# Designing a minibinder against TnpB

The target was TnpB, an accessory protein of IS66 family insertion sequences, from Selenomonadaceae; the sequence may be one domain of it. The site centred on an exposed β-strand and its flanking loops.

Target sequence: MLIRNLTADHIYLACGQTDMRKSIDGLAALVLSKFQLDPHQPALFLFCGRRKDRIKGLLWDETGFLLLYKRLENGRYQWPDTPEDLLEISEQQLRWLTEGLSISQPKAVQKITAKYSF

Starting binder (70 residues): DRRRDVWIAIDDRDLGSVKAIGPDGDVEEARPPDGSPWRFASERERRAFRRAVRDGDLDALRDFAAAQYR

Here is the predicted structure of the unmutated complex.
């Protein structure tokens, strides 16, 4: 289990960069406006900042929203960089991500060809 | 390091409560008033914590929370 005492049916990763000045209301509005999803569901939505050294999570737990925040002291998260995608991940993938590892994109969606340069 | 794998959690319905979630999932709660269970090395640190809660300074709150798990 990723975070004990917290439960979510789904874990969603908002790929790309998110303005880390947003808090509960701002992140909830972003879930609704950008992804067209109701933020009041048992799901953990995760967002990463421009420097890839901090993440915020938004979780509805039927009593209210929880804002989760984690910051790396060193290093950067290997966060997916396609800003329009919402990616569902497993608890194991979230653990890898928070440990600074790759989540090994499960669907290979894509972009597989010519990907060479970054 | 496991001691640095700490999340903080803030509940929308109780913005005065800050929870630290440690690497094993254990939860430590703090409130800005005098009854905070978090340890502070000085009154200066305690005042800095109160300001961080008031201002929503998540980096400062994370630093205070991480200090609880060293």
């Amino acid at each position: 289990m990723l975070i004990r005492n917290l439960t979510a049916d789904h874990i969603y990763l908002a790929c790309g960069q998110t303005d880390m000045r947003k808090s509960i209301d701002g992140l909830a509005a972003l879930v609704l406006s950008k992804f067209q999803l109701d933020p009041h569901q048992p799901a953990l939505f995760l967002f990463c900042g421009r420097r890839k050294d901090r993440i915020k999570g938004l979780l509805w737990d039927e009593t209210g929203f929880l804002l989760l925040y984690k910051r790396l002291e060193n290093g950067r998260y290997q966060w997916p960089d396609t800003p329009e995608d919402l990616l569902e991940i497993s608890e194991q993938q979230l653990r890898w991500l928070t440990e600074g590892l790759s989540i090994s994109q499960p669907k290979a969606v894509q972009k597989i060809t010519a990907k060479y340069s970054f | 390091d496991r001691r640095r794998d700490v999340w903080i959690a803030i509940d929308d319905r109780d913005l005065g409560s800050v929870k630290a979630i440690g690497p094993d999932g254990d939860v430590e709660e703090a409130r800005p008033p005098d009854g905070s269970p978090w340890r502070f090395a000085s009154e200066r640190e305690r005042r800095a914590f109160r300001r961080a809660v008031r201002d929503g300074d998540l980096d400062a709150l994370r630093d205070f929370a991480a200090a609880q798990y060293r």

All structures and binding effects here were computed estimates that only experiments could confirm. Each trial was built on and compared with the reference, the best design so far. Residues belong to the binder unless marked as the target's.

## Trial 1: V6→I, L58→D

Predicted affinity for V6→I with L58→D: sharply down. No reliable complex emerged. Loop residue V6 had only grazed target Y69 and K70, while L58, in helix 2, had packed against target Y69. A charged aspartate probably suited that aromatic surface poorly.

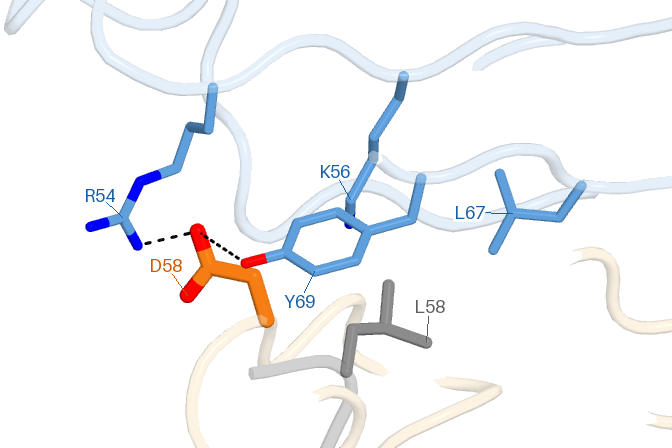
L58→D near target R54, K56, L67 and Y69, with the old side chain gray, the new one orange and target residues blue. Throughout, dashed lines are the polar contacts of just the one model drawn; a bond that most other predictions lack is treated as absent in the text.

## Trial 2: I10→T, L58→K, D59→K

Incorporating I10→T, L58→K and D59→K greatly reduced predicted affinity. The pose became uncertain. I10, in strand 1, had paired backbones with target L67. D59, in helix 2, had formed salt bridges with target R54 and R71, which would likely repel the new lysines.

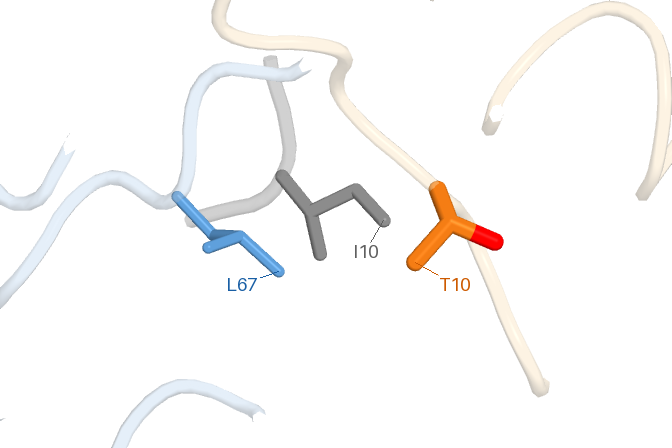
I10→T beside target L67, overlaid on the reference pose.

## Trial 3: D5→K, R13→K

D5→K and R13→K, placed in the reference, shifted predicted binding very unfavorably. Neither lysine could be placed reliably. Reversing the charge at loop position 5 removed the basis of its salt bridge to target K70. Loop residue R13 had hydrogen-bonded to the target T63 backbone, which lysine might reach less well.

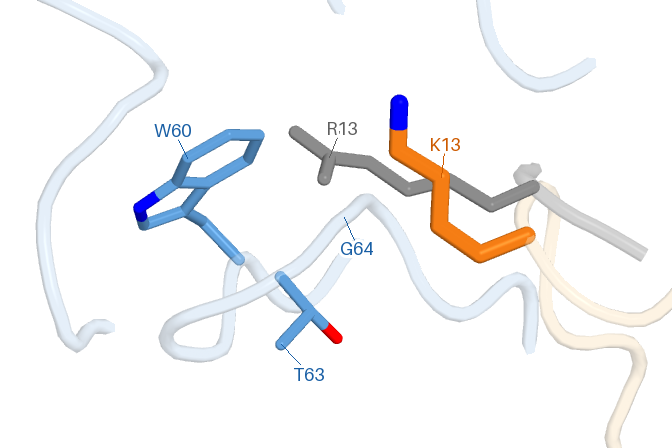
R13→K near target W60, T63 and G64.

## Trial 4: W7→L, V18→W, R62→F

With W7→L, V18→W and R62→F, modelled binding weakened greatly. The binder had no dependable position. W7, in strand 1, had covered target I55, L68, Y69, K70 and T98, a broad patch for leucine to fill. Phenylalanine could not reproduce the salt bridge from helix residue R62 to target E73. V18 had made no lasting contact.

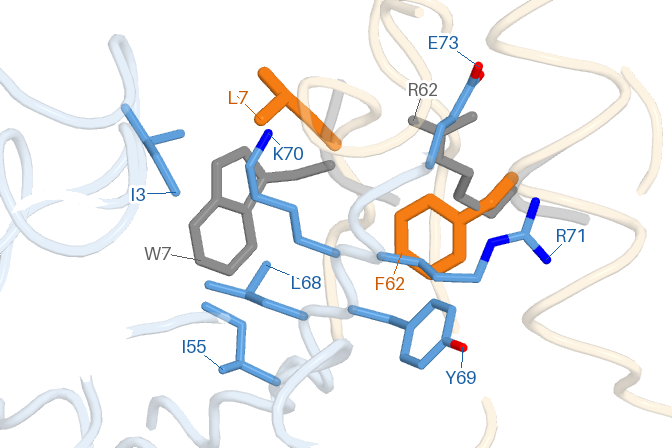
W7→L and R62→F near target I55, L68, Y69, R71 and E73, overlaid on the reference pose.

## Trial 5: W7→L, I8→P, I10→L

For W7→L, I8→P and I10→L, the affinity estimate fell steeply. Docking was unresolved. I8 and I10 had paired strand 1 with target Y69 and L67. Proline lacks a backbone NH and may have broken that pairing, compounding the loss of tryptophan.

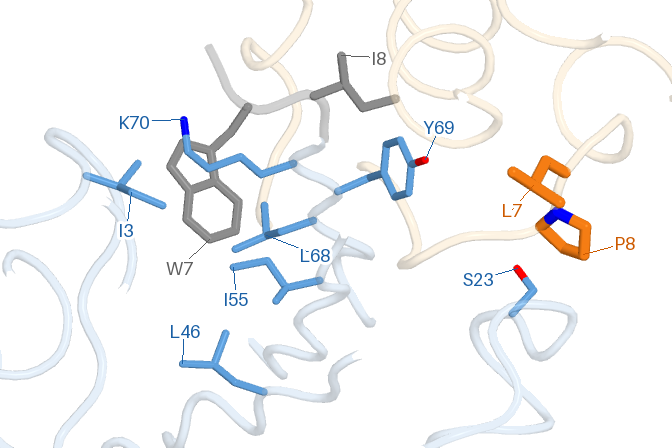
W7→L and I8→P near target I55, L68, Y69 and K70, overlaid on the reference pose.

## Trial 6: D5→I, I21→V

Introducing D5→I and I21→V cut predicted affinity heavily. No convincing pose remained. I21, in strand 2, had merely brushed target L68, so losing the charge opposite target K70 seemed the likelier cause.

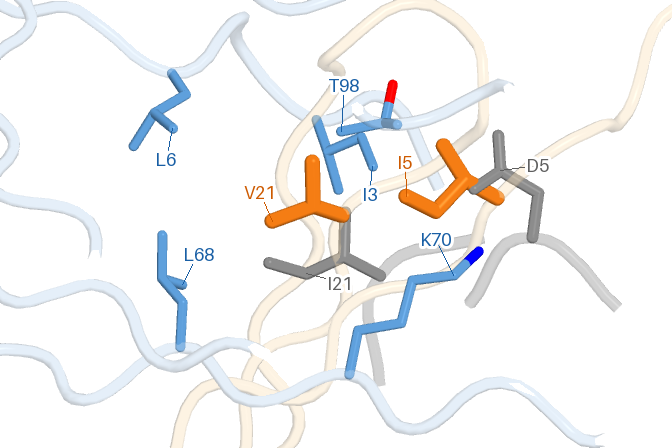
I21→V and D5→I near target I3, L68 and K70.

## Trial 7: R4→Y, I21→V, D63→Y

R4→Y, I21→V and D63→Y together moved computed binding far below the reference. The arrangement was uncertain. Loop residue R4 had rested against target E73, and D63, in helix 2, had formed a salt bridge with target R71. Neutral tyrosines would complement neither charge.

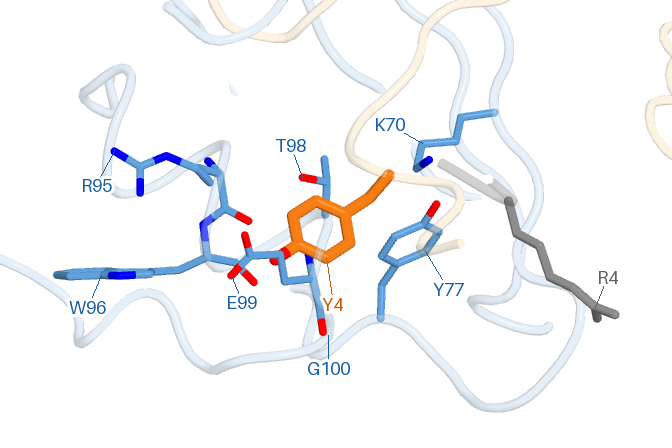
R4→Y near target K70, Y77 and E99, overlaid on the reference pose.

## Trial 8: D5→A, D11→V, D63→T

With D5→A, D11→V and D63→T, predicted binding became much weaker. No trustworthy complex formed. Valine removed a possible repulsion between D11, in strand 1, and target D61, but the acids facing target K70 and R71 were also gone, perhaps outweighing any relief.

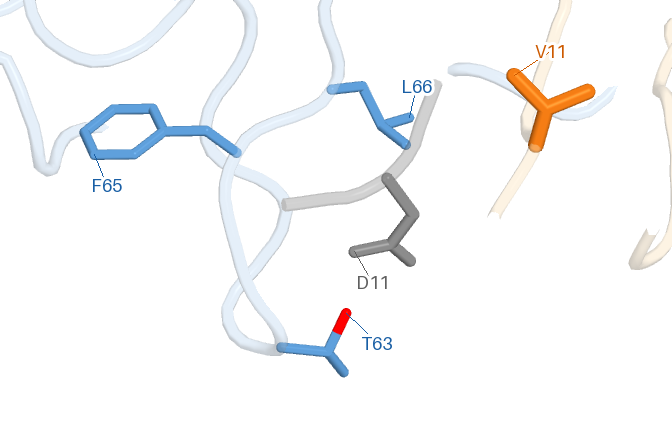
D11→V near target T63, F65 and L66, overlaid on the reference pose.

## Trial 9: V6→P, P33→S

Predicted affinity for V6→P with P33→S: up. P6 still only grazed target Y69 and K70, and loop position 33 stayed out of contact. D5 traded its salt bridge for hydrogen bonds from its backbone to target K70 and to the backbone of target E73. Proline may have shaped the loop favorably, though it was not tested alone. Both changes entered the reference.

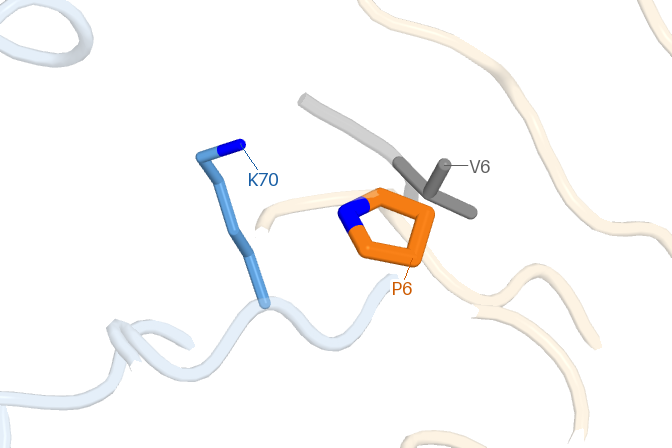
V6→P beside target K70.

## Trial 10: D5→K

Incorporating D5→K alone greatly reduced predicted affinity. The pose was no longer reliable. D5 had hydrogen-bonded with target K70 and E73 and packed against target L72. Since the isoleucine and alanine variants also fared badly, albeit alongside other changes, this spot probably favored a short, acidic hydrogen-bond acceptor.

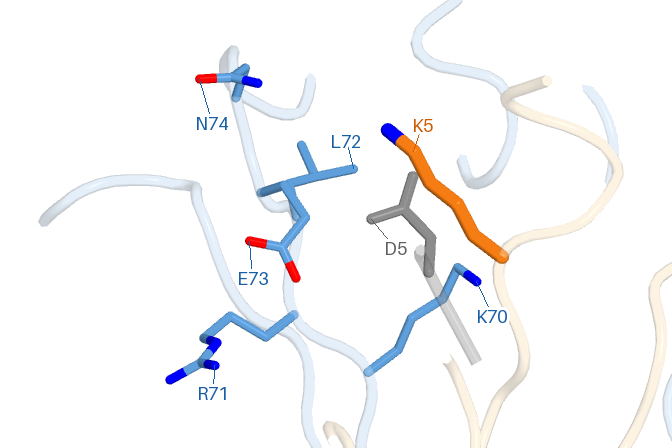
D5→K near target K70, L72 and E73.

## Trial 11: D12→E, R13→I, L58→F

D12→E, R13→I and L58→F, added to the reference, shifted modelled binding strongly for the worse. Their contacts could not be resolved. Loop residue D12 had fitted against target I24 and F65, and R13 by then formed a salt bridge with target D61. Isoleucine could not keep that bridge, and the larger residues at 12 and 58 may have crowded the interface.

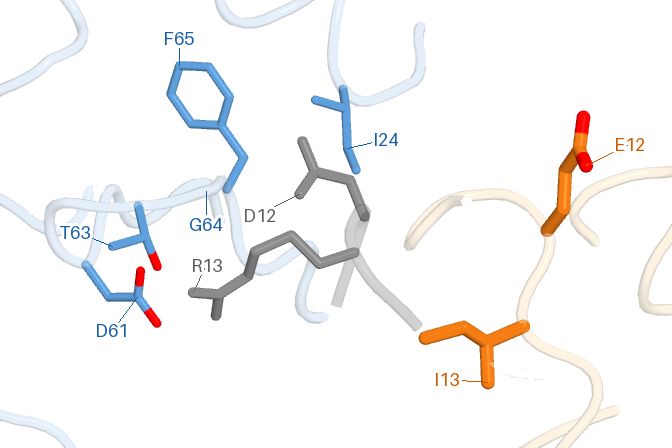
R13→I and D12→E near target I24, D61, T63 and F65, overlaid on the reference pose.

## Trial 12: L58→M, D63→L

With L58→M and D63→L, expected binding weakened sharply. The model found no firm placement. Methionine preserved hydrophobic character opposite target Y69, making the loss of the D63 salt bridge to target R71 the stronger suspect.

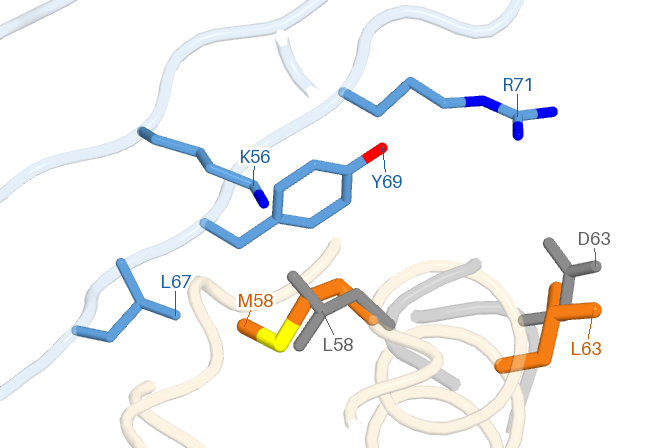
L58→M and D63→L near target K56, L67, Y69 and R71.

## Trial 13: A66→V

For A66→V, the affinity estimate rose. Neither residue at this helix 2 position made lasting target contact. The R3 backbone gained a hydrogen bond to target K70, while D5 lost its bond to target E73. The contacts did not clearly explain the gain, which may have been indirect. V66 joined the reference.

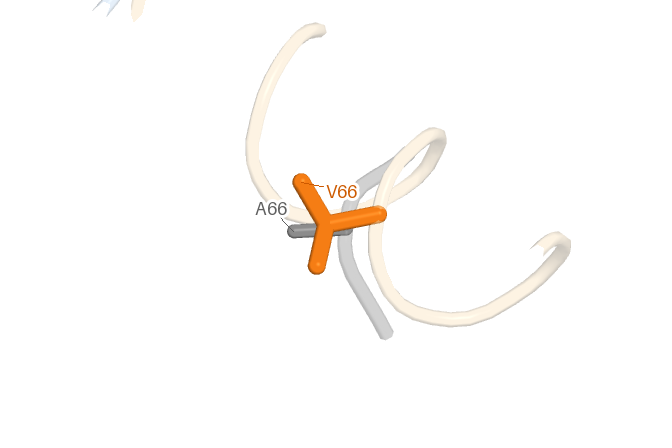
A66→V, with no target residue close enough to draw.

## Trial 14: A9→F, D12→F

Introducing A9→F and D12→F lowered predicted affinity drastically. No credible pose was found. A9, in strand 1, had lightly touched target L67 and L68, and D12 had paired backbones with target F65. Bulky rings may have forced the chains apart.

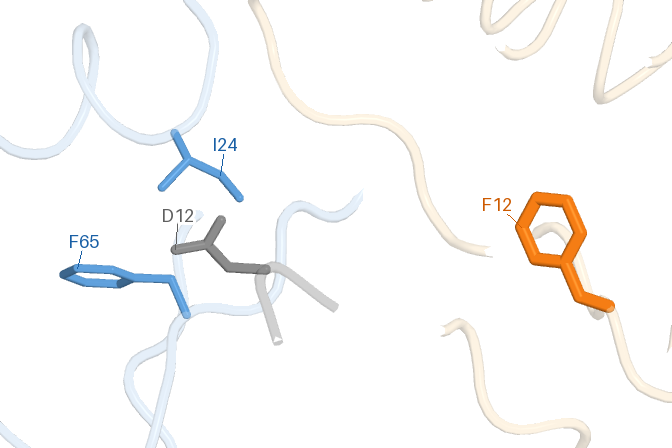
D12→F near target I24 and F65, overlaid on the reference pose.

## Trial 15: W7→Y, A9→L

W7→Y and A9→L pushed computed binding far below the reference. Docking was again uncertain. Tyrosine offered a smaller, more polar ring to the patch around target I55 and L68, while leucine added bulk beside the paired strands. Either could have been responsible.

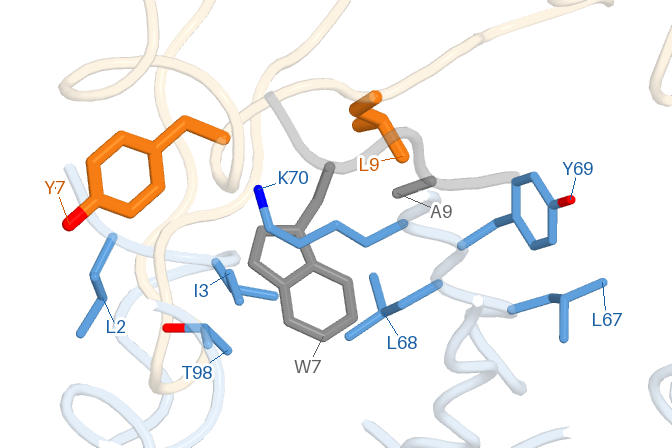
W7→Y and A9→L near target L67, L68, Y69 and K70, overlaid on the reference pose.

## Trial 16: W7→F

With W7→F alone, predicted binding weakened greatly. F7 kept target L68, Y69, K70 and T98 but exchanged target I55 for target L2. I21 shifted from target I3 to target L2, and P23 and D24 gained backbone hydrogen bonds with target M1. These additions did not compensate. Together with the leucine and tyrosine variants, this suggested that the patch needed tryptophan's larger ring.

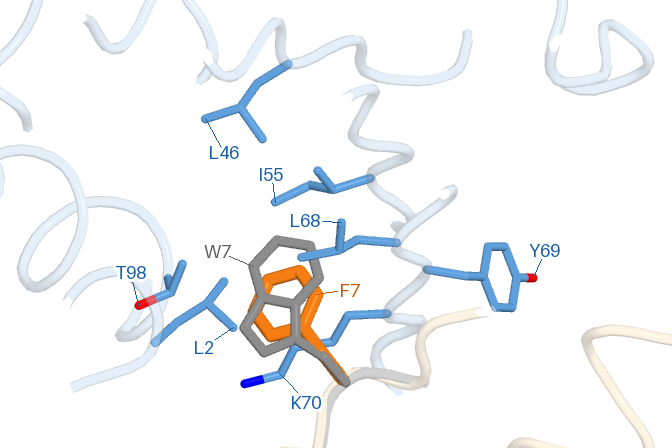
W7→F near target L2, I55, L68, K70 and T98.

## Trial 17: R13→E, I21→V, L58→G

Predicted affinity for R13→E, I21→V and L58→G: far down. The complex was unresolved. Glutamate would likely repel target D61, the former partner of R13. The other changes trimmed side chains that had packed on target I3 (I21) and target L67 and Y69 (L58).

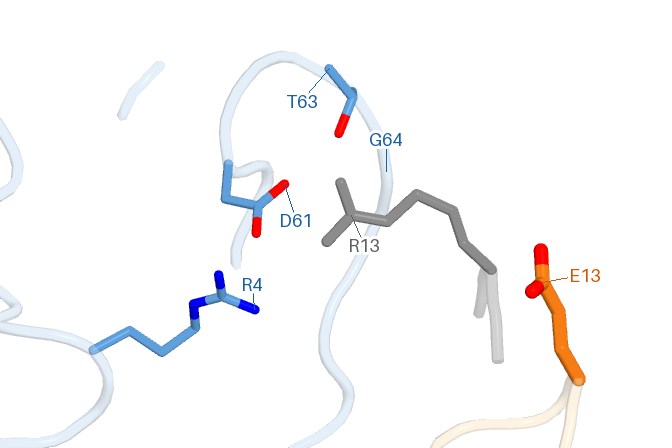
R13→E near target R4, D61, T63 and G64, overlaid on the reference pose.

## Trial 18: I21→L, D24→L, G25→H

Incorporating I21→L, D24→L and G25→H greatly reduced predicted affinity. No dependable pose survived. I21 had packed on target I3, D24 had grazed target M1, and G25 had no lasting contact. These sparse contacts explained little; the binder's own turn between strands 2 and 3 may have suffered.

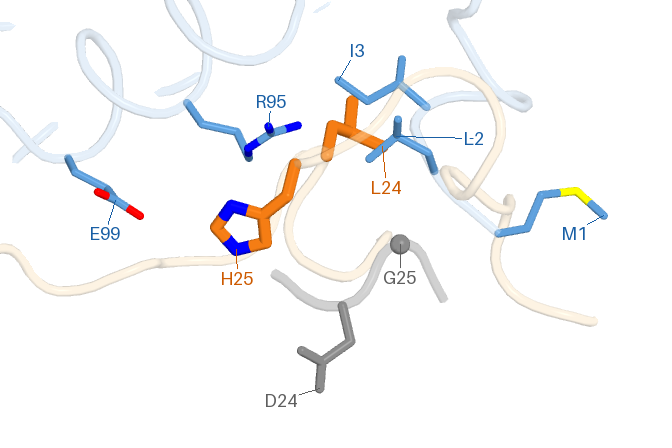
G25→H and D24→L near target M1, L2 and I3, overlaid on the reference pose.

## Trial 19: R2→E, L15→P, A67→R

R2→E, L15→P and A67→R, placed in the reference, shifted predicted binding favorably. Loop residue R2 had hardly reached target E73. E2 packed along target L72, E73 and N74 and hydrogen-bonded to the backbone of target E73, N74 and G75, despite the nearby like charge. Backbone NH groups suit a carboxylate, but P15 and R67, though out of contact, may also have contributed. All three changes were kept.

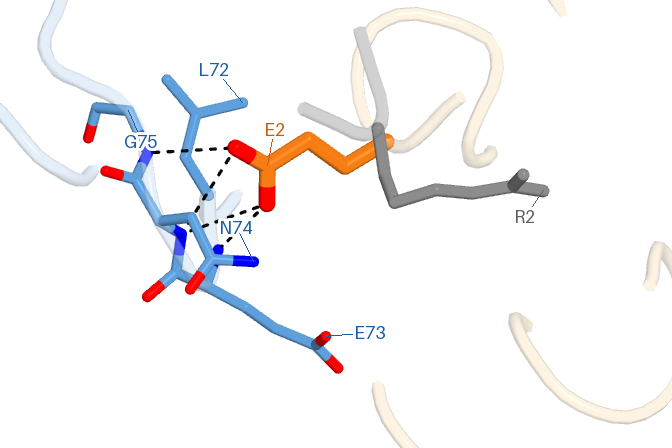
R2→E beside target L72, E73, N74 and G75.

## The resulting design

The best design came from trial 19 and carried R2→E, V6→P, L15→P, P33→S, A66→V and A67→R. It was predicted to bind far better than the start, with a confidently modelled interface.

Final binder: DERRDPWIAIDDRDPGSVKAIGPDGDVEEARPSDGSPWRFASERERRAFRRAVRDGDLDALRDFAVRQYR

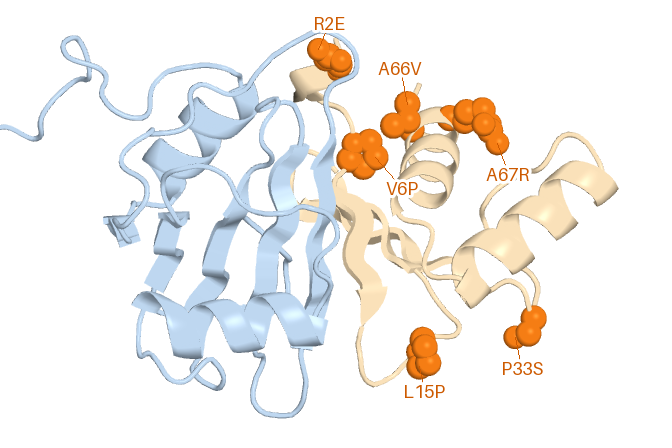
The final complex, with the target pale blue, the binder pale orange and side chains that differ from the start as orange spheres.

## What TnpB wants from a binder

The predictions favored a binder strand pairing through I8, I10 and D12 with target Y69, L67 and F65. The clearest side-chain preferences, from single changes, were tryptophan at 7 against target I55 and L68, and aspartate over lysine at 5 beside target K70.

Combined changes and modelled contacts also supported leucine at 58 on target Y69, acids at 59 and 63 facing target R54 and R71, and arginines at 13 and 62 facing target D61 and E73. Glutamate at 2 appeared to suit the backbone of the target's E73–G75 loop.

The predictions argued against shrinking W7 or reversing the charge at 5 and, less directly, against removing salt bridges, adding bulk at 9 or 12, or putting proline in the paired strand. The favored changes all lay at the interface's edge or outside it, leaving its central residues intact.